Point mutations in a minibinder against Brevibacterium acyl-CoA thioesterase

The target was an acyl-CoA thioesterase from Brevibacterium.

Target sequence: MGEVYRTTPQLRWSDQDLNHHVNNAKIVTLLEEARIGWLIGGKASGALAQPKLVARLELDYRRPVQYGSELTIELTISHIGTTSFSVRGVGLQEGEVCFEAVDVLVVLDKATGRPTPLSAAGRAYLERYLDDGTAADGR

Starting minibinder: GRRLRVRAEFPFNDNTYFVVEAIRDLETGHTRLIVELKTRDDGEPSRDDVDFYYAVTFFLEKFLDLLNN

Predicted complex (target, then binder):
């Protein structure tokens, strides 16, 4: 079982819609900021500093996110390819799932802008969080 | 089941665009959003000096607002 990255982003009153829930478009931003803190921040120590793009995002909105409760975002890696990797994210409030996401990110060569292989350090960092759902379910 | 599906394409640069799809389950109110980057010439995305991230976020905010109306 790999590690899980957890973060509790600060929610902003101005991110609410007219129904006093965090705007659904802001959920995408919250997920991205969590990934940046995880993959670019101090824990990664530059291992994933190469440019990246989001090639695909799947996001399930299940429950509204409330401004007045703490939001926890949990991130894991669900797949590691040669030039790409997939991030699974789950947003929770008070033990309930509010949203679930899978992002596919492609690592780019800064000079050419084309997909390029993950570095050995980058791959090793992602492997710490790998949970692809295979050996861990008690078979 | 009863589902509402909407789909749109948004240009990003000369060779790339986004396909955005949203599927709303009318019984539960749950929504699935799918965004995919595509190229026009069956190639890999090319490097671009454009702020890719800003463009994606901007289009998603507008698209999701339309879906909620």
């Amino acid at each position: 079982m790999g590690e899980v990255y957890r973060t509790t982003p600060q929610l902003r009153w101005s991110d609410q819609d007219l129904n006093h829930h965090v705007n659904n478009a802001k959920i995408v931003t919250l997920l991205e900021e969590a990934r940046i803190g995880w993959l670019i921040g101090g824990k990664a120590s530059g291992a994933l500093a190469q440019p990246k793009l989001v090639a695909r995002l799947e996001l399930d909105y299940r429950r509204p996110v409330q401004y007045g409760s703490e939001l926890t975002i949990e991130l894991t890696i669900s797949h590691i390819g040669t030039t790409s990797f997939s991030v699974r994210g789950v947003g929770l409030q008070e033990g309930e799932v509010c949203f679930e996401a899978v992002d596919v990110l492609v690592v780019l060569d800064k000079a050419t802008g084309r997909p390029t292989p993950l570095s050995a350090a980058g791959r090793a960092y992602l492997e710490r969080y790998l949970d692809d759902g295979t050996a861990a379910d008690g078979r | 089941g009863r589902r509402l599906r909407v789909r749109a394409e948004f240009p990003f640069n000369d060779n790339t665009y986004f396909v955005v799809e949203a599927i709303r389950d009318l019984e539960t109110g749950h929504t699935r959003l799918i965004v995919e980057l595509k190229t026009r010439d069956d190639g890999e995305p090319s490097r671009d000096d454009v702020d890719f991230y800003y463009a994606v976020t901007f289009f998603l905010e507008k698209f999701l607002d339309l879906l909620n109306n």

All structures and binding effects described here came from a structure prediction model, and none was measured in a laboratory.

1. Arg32Gln sharply reduced predicted binding. Arg32, on the binder's third strand, had rested against the target's Asp60 and formed a salt bridge with it. With glutamine, the binder could no longer be placed reliably on the target. Glutamine is polar but shorter and uncharged, so losing the charge pair was the likely cause.

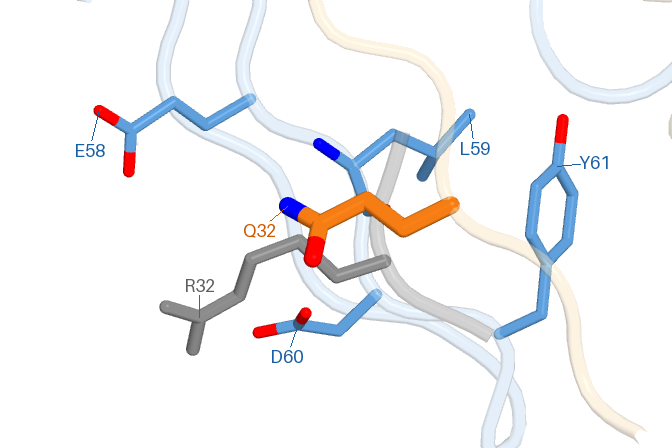
Arg32Gln, with the old side chain in gray, the new one in orange and the target's Glu58, Leu59, Asp60 and Tyr61 in blue. Only one of the repeated predictions is pictured each time, with dashes for its possible hydrogen bonds; some don't hold up in repeat predictions, and the text doesn't count them.

2. Tyr53Arg, in the binder's helix, left predicted binding essentially unchanged. The tyrosine had leaned on the target's Glu32, whereas the arginine lay against the target's Thr29 and hydrogen-bonded to it. Binder Leu60 also reached the target's Asn24. The exchange seemed roughly even, and the starting design remained the running best.

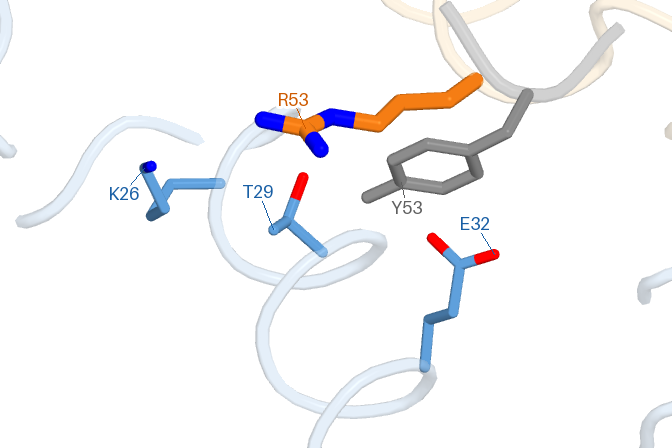
Tyr53Arg beside the target's Lys26, Thr29 and Glu32.

3. With Arg32Phe, Leu33His and Leu60Tyr together, computed binding went down steeply. In the running best, Arg32 paired with the target's Asp60, Leu33 made a backbone hydrogen bond to the target's Leu59, and Leu60 in the helix touched the target's Val28. The variant had no dependable binding mode. Removing the arginine's charge may have been enough, as in variant 1, but the mutations were not separated here.

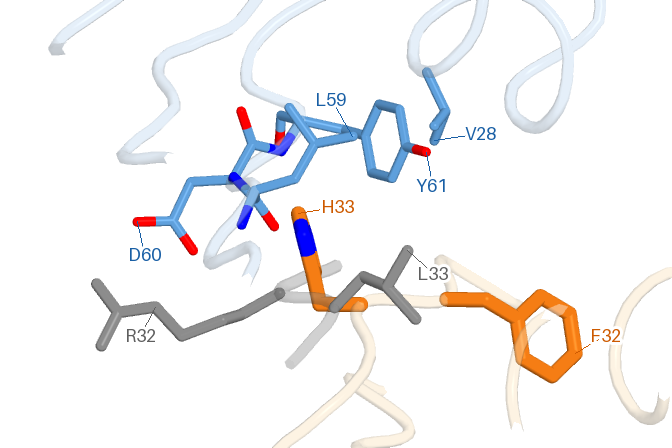
Leu33His and Arg32Phe with the target's Val28, Leu59, Asp60 and Tyr61.

4. The predicted effect of Glu61Leu was negative. This helix glutamate had only grazed the target's Ala25, while leucine settled onto both Ala25 and Val28. The binder shifted, however, and despite some other gains, its Thr31, Leu37 and Tyr53 lost their packing on the target's Tyr61, Ala55 and Glu32, respectively. Binder Asp65 also came near the like-charged Asp17 of the target. These costs probably outweighed the local hydrophobic gain.

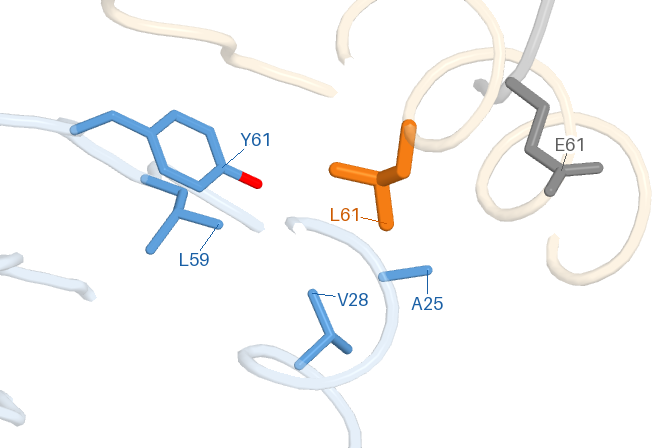
Glu61Leu near the target's Ala25, Val28, Leu59 and Tyr61.

5. Val35Leu, Glu44Tyr and Ser46Thr made no real difference to computed binding. On the third strand, Leu35 kept the backbone hydrogen bond to the target's Leu57 and added side-chain contact with it. In the binder's loop, Tyr44 traded a faint contact with the target's Arg114 for packing on Pro115, and Thr46 brushed the target's Leu108 and Gly113. Binder Leu33 also met the target's Tyr61. The extra contacts brought no net benefit, and the mutations were dropped.

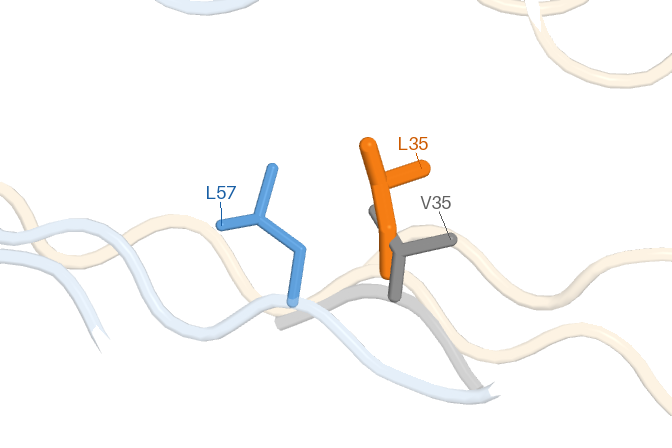
Val35Leu next to the target's Leu57.

6. Leu33Lys was expected to hurt binding badly. Leu33 had been hydrogen-bonded to the target's Leu59 through its backbone, which lysine could do in principle, yet no credible complex emerged. The side chain therefore seemed to matter as well. A charge close to the target's nonpolar Leu59 and aromatic Tyr61 may have been costly to bury, or may have disturbed the binder's own fold.

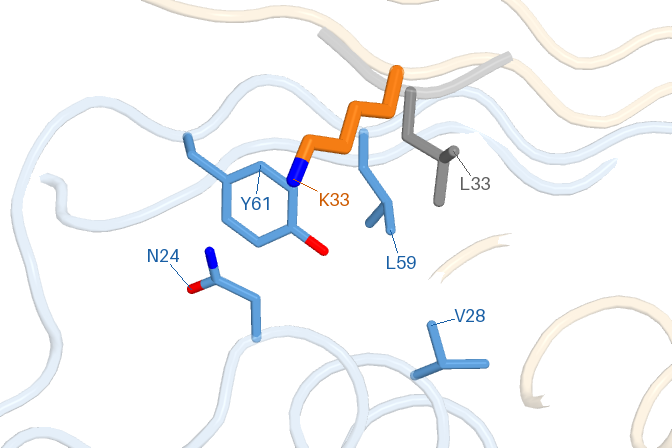
Leu33Lys with the target's Asn24, Val28, Leu59 and Tyr61.

7. Predicted binding stayed about level with Asn68His. The asparagine, at the end of the binder's helix, had no lasting contact with the target, and histidine only skimmed the target's Asn24. The position was probably too peripheral for this swap to matter.

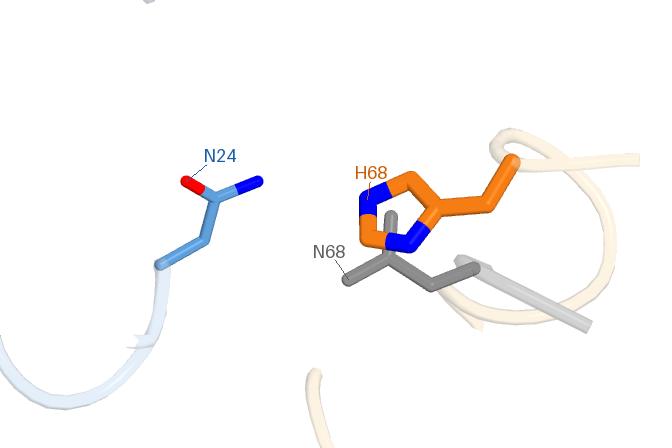
Asn68His beside the target's Asn24.

8. Val35Ile improved predicted binding and gave a new running best. Isoleucine preserved the backbone hydrogen bond to the target's Leu57 and, being one carbon larger, also pressed against that residue. Binder Leu33 gained contact with the target's Tyr61. Leucine had produced the same contacts in variant 5 without a benefit, so isoleucine's strand-favoring beta branch may have mattered, although the accompanying mutations there clouded the comparison.

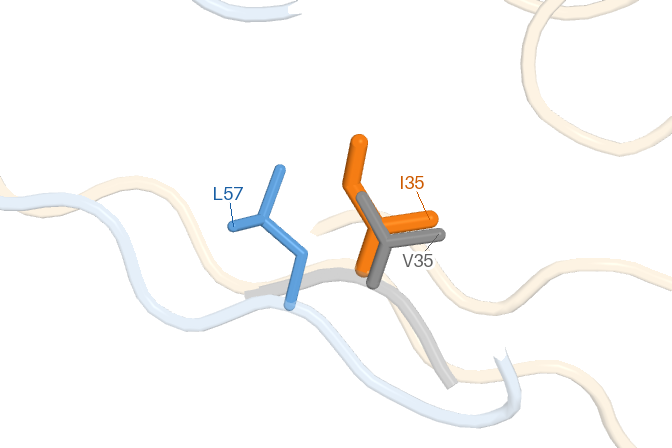
Val35Ile next to the target's Leu57.

9. Ile34Phe, Arg47Ile and Leu60His had a strongly negative predicted effect. Arg47, at the start of the binder's helix, had hydrogen-bonded to the backbones of the target's Lys110 and Gly113, whereas isoleucine held no stable contact. Phe34 spread from the target's Glu58 onto Arg56, and His60 kept the target's Ala25 but lost Val28. The binder moved, breaking hydrogen bonds from its Tyr53 and Glu61 to the target's Asp103 and Asn23. A loosened helix was a plausible explanation, but no single mutation could be blamed.

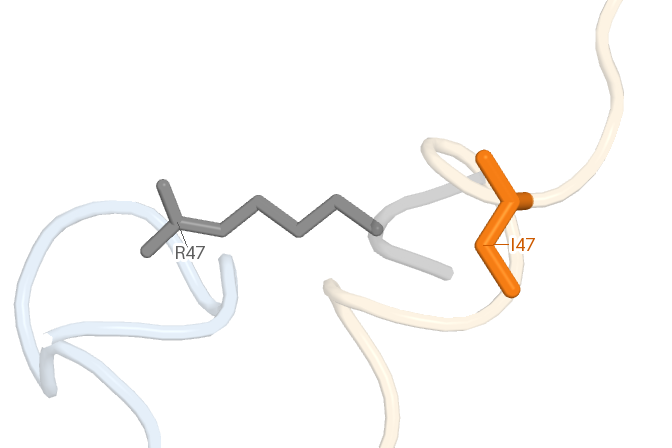
Arg47Ile, with no target residue close enough to be drawn.

10. Computed binding went down with Tyr54Leu. The helix tyrosine had made only glancing contact with the target's Glu32, and leucine made none that persisted. So small a loss did not fully explain the result, though leucine lacks both the reach and the hydroxyl that could suit a neighboring carboxylate.

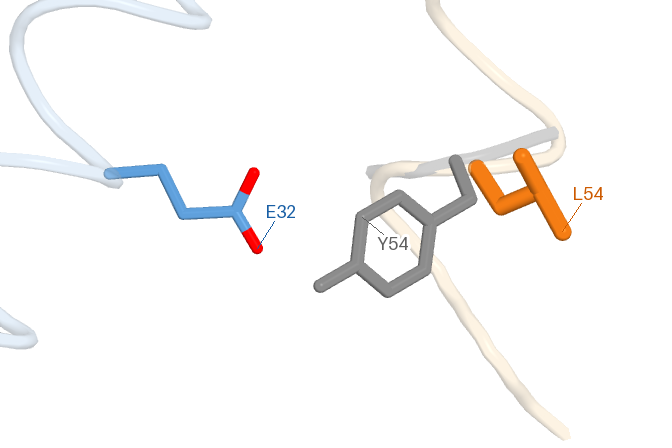
Tyr54Leu near the target's Glu32.

11. Ile34Val, Arg47Leu and Leu64Phe were together expected to help, and all were carried forward. Val34 stayed on the target's Glu58, Leu47 exchanged the arginine's hydrogen bonds for nonpolar contact with the target's Ala49, and Phe64 in the helix lost the leucine's contact with the target's Asn24. As the binder repositioned, its Arg32 gained a salt bridge to the target's Glu58, its Arg40 met the target's Leu53, and its Pro45 moved from that leucine to the target's Pro51. Binder Leu33 and Ile35 lost some packing. The benefit may have come from the new placement as a whole.

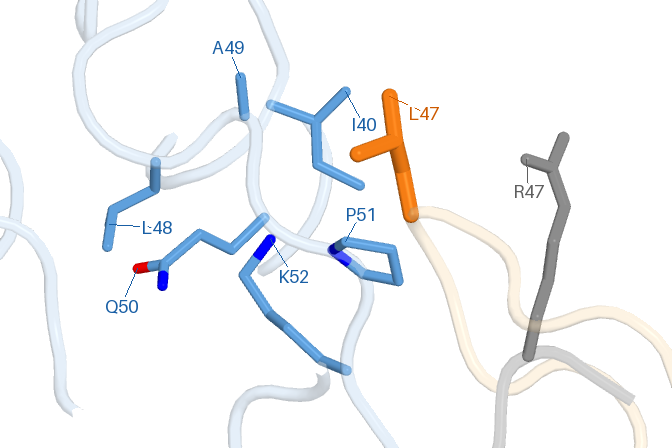
Arg47Leu with the target's Ile40, Leu48, Ala49, Gln50, Pro51 and Lys52.

12. Predicted binding was greatly reduced by Ile35Tyr, Pro45Leu and Asp49His. Beforehand, Ile35 had paired with the backbone of the target's Leu57, and Pro45 in the loop had sat against the target's Pro51 and Leu108. Asp49 in the helix had touched the target's Leu53 and Val54, hydrogen-bonding to the latter's backbone. The variant yielded no trustworthy arrangement. Each replacement was bulkier, so crowding was a reasonable guess, with the responsible site unknown.

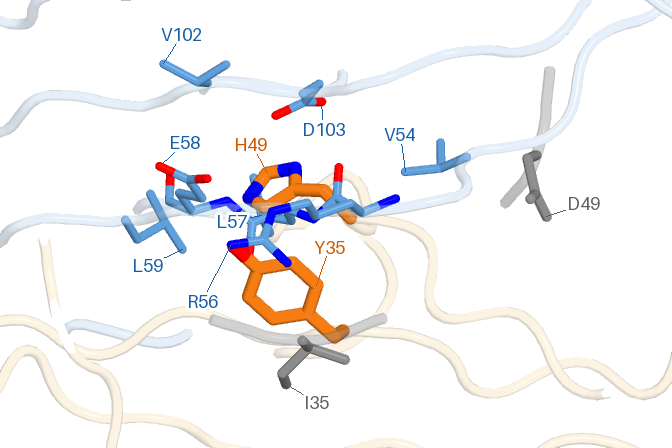
Asp49His and Ile35Tyr with target residues including Val54, Arg56, Leu57 and Asp103.

13. Computed binding went up with Asp14Pro, Ser46Thr and Thr57Leu, and this variant became the running best. Binder loop position 14 had no steady target contact before or after. Thr46 gave up the serine's backbone hydrogen bond to the target's Lys52 and lightly touched Leu108 and Gly113 instead. In the helix, Thr57 had contacted the target's Ala25 and Val28, while leucine rested on Val28 alone, a good hydrophobic match. The binder shifted again, shedding some contacts but returning its Ile35 and Pro45 to the target's Leu57 and Leu53, and forming a salt bridge from its Glu44 to the target's Arg114. The credit could not be assigned to one mutation.

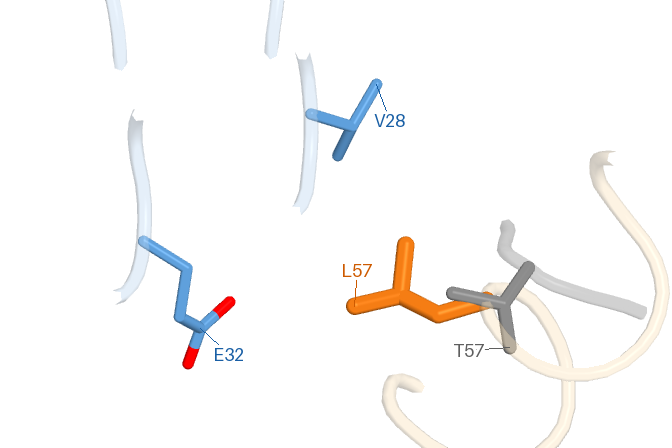
Thr57Leu beside the target's Val28 and Glu32.

14. Thr31Ile reduced predicted binding. At this third-strand position, both residues lay against the target's Tyr61 and shared a backbone hydrogen bond with it. Binder Leu33, Phe52 and Tyr53 even gained packing, so the contacts did not account for the decline.

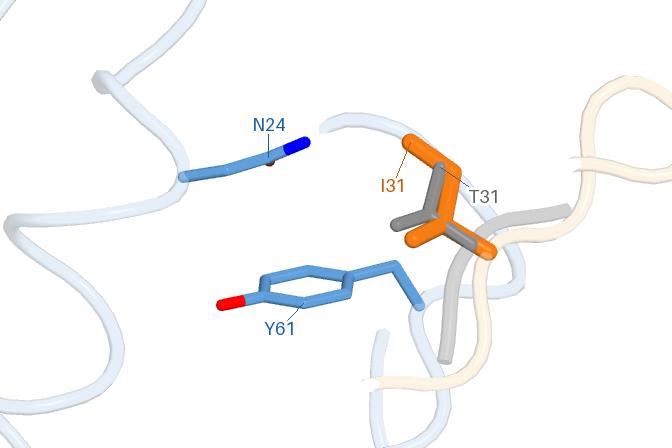
Thr31Ile with the target's Asn24 and Tyr61.

15. The combined predicted effect of Asn15Asp, His30Gln and Thr31Ile was neutral, and none was kept. Binder loop position 15 remained without a steady partner, and Ile31 retained the contacts with the target's Tyr61. Gln30 still touched the target's Arg62 but lacked the histidine's hydrogen bond to its backbone. Since Thr31Ile alone had been unfavorable, the other mutations may have compensated, though the contacts did not show how.

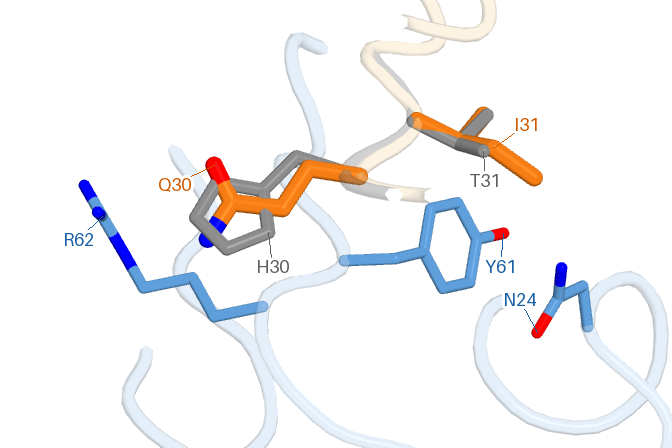
Thr31Ile and His30Gln with the target's Asn24, Tyr61 and Arg62.

16. Ile35Ala, Glu36Ile and Leu47Met were expected to hurt severely. In the running best, Ile35 covered the target's Leu57 and Glu36 formed a salt bridge with the target's Arg56. Leu47 nestled among the target's Pro51, Leu108 and Gly113, with a backbone hydrogen bond to the glycine. No convincing docked structure remained. Stripping hydrophobic contact and a charge pair from adjacent strand positions was a likely cause, although methionine could also have contributed.

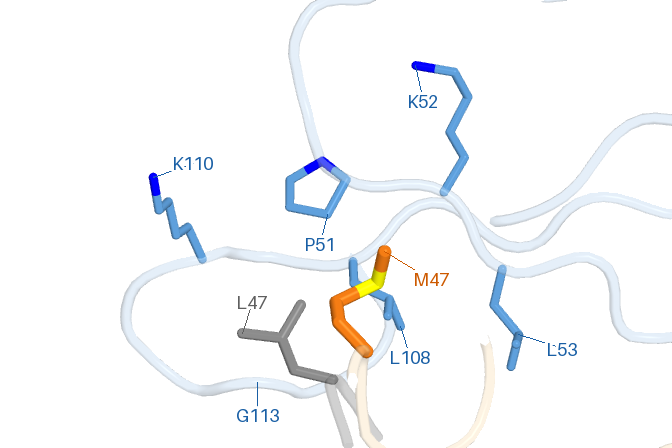
Leu47Met among the target's Pro51, Lys52, Leu53, Leu108, Lys110 and Gly113.

The best design overall was variant 13, which carried Asp14Pro, Ile34Val, Val35Ile, Ser46Thr, Arg47Leu, Thr57Leu and Leu64Phe. Its predicted binding was greatly improved over the start, and its interface was modelled with confidence.

Final sequence: GRRLRVRAEFPFNPNTYFVVEAIRDLETGHTRLVIELKTRDDGEPTLDDVDFYYAVLFFLEKFFDLLNN

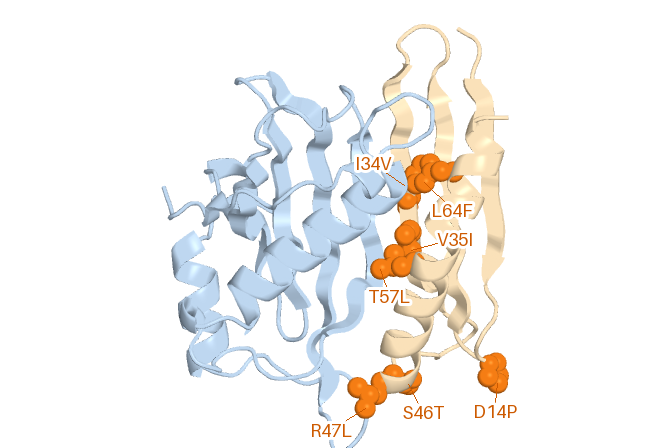
The final complex, with the target in pale blue, the binder in pale orange and the side chains that differ from the start as orange spheres.

The predictions favored a binder strand paired with the target's strand, with backbone hydrogen bonds from binder positions 31, 33, 35 and 37 to the target's Tyr61, Leu59, Leu57 and Ala55. Along that binder strand they preferred threonine at 31, leucine at 33 and isoleucine at 35. They also favored complementary charges in between, with Arg32 facing the target's Glu58 and Asp60, and Glu36 facing the target's Arg56.

Beyond the strand, the favored surface was largely nonpolar. Binder Pro45 and Val50 met the target's Leu53, and Leu47 fitted against the target's Pro51 and Leu108. Binder Leu57, Leu60 and Phe64 covered the target helix around Ala25 and Val28. Polar support came from binder Glu44 pairing with the target's Arg114 and binder Tyr54 hydrogen-bonding to the target's Glu32. Most of these positions were never mutated alone, so their individual preferences were less certain.

The predictions argued against neutralizing binder Arg32, putting lysine at 33, or replacing Tyr54 or Glu61 with leucine. On weaker evidence from combined mutations, they also disfavored a very small or very large residue at 35. Added packing alone was a poor guide, since several variants gained contacts without any rise in computed binding.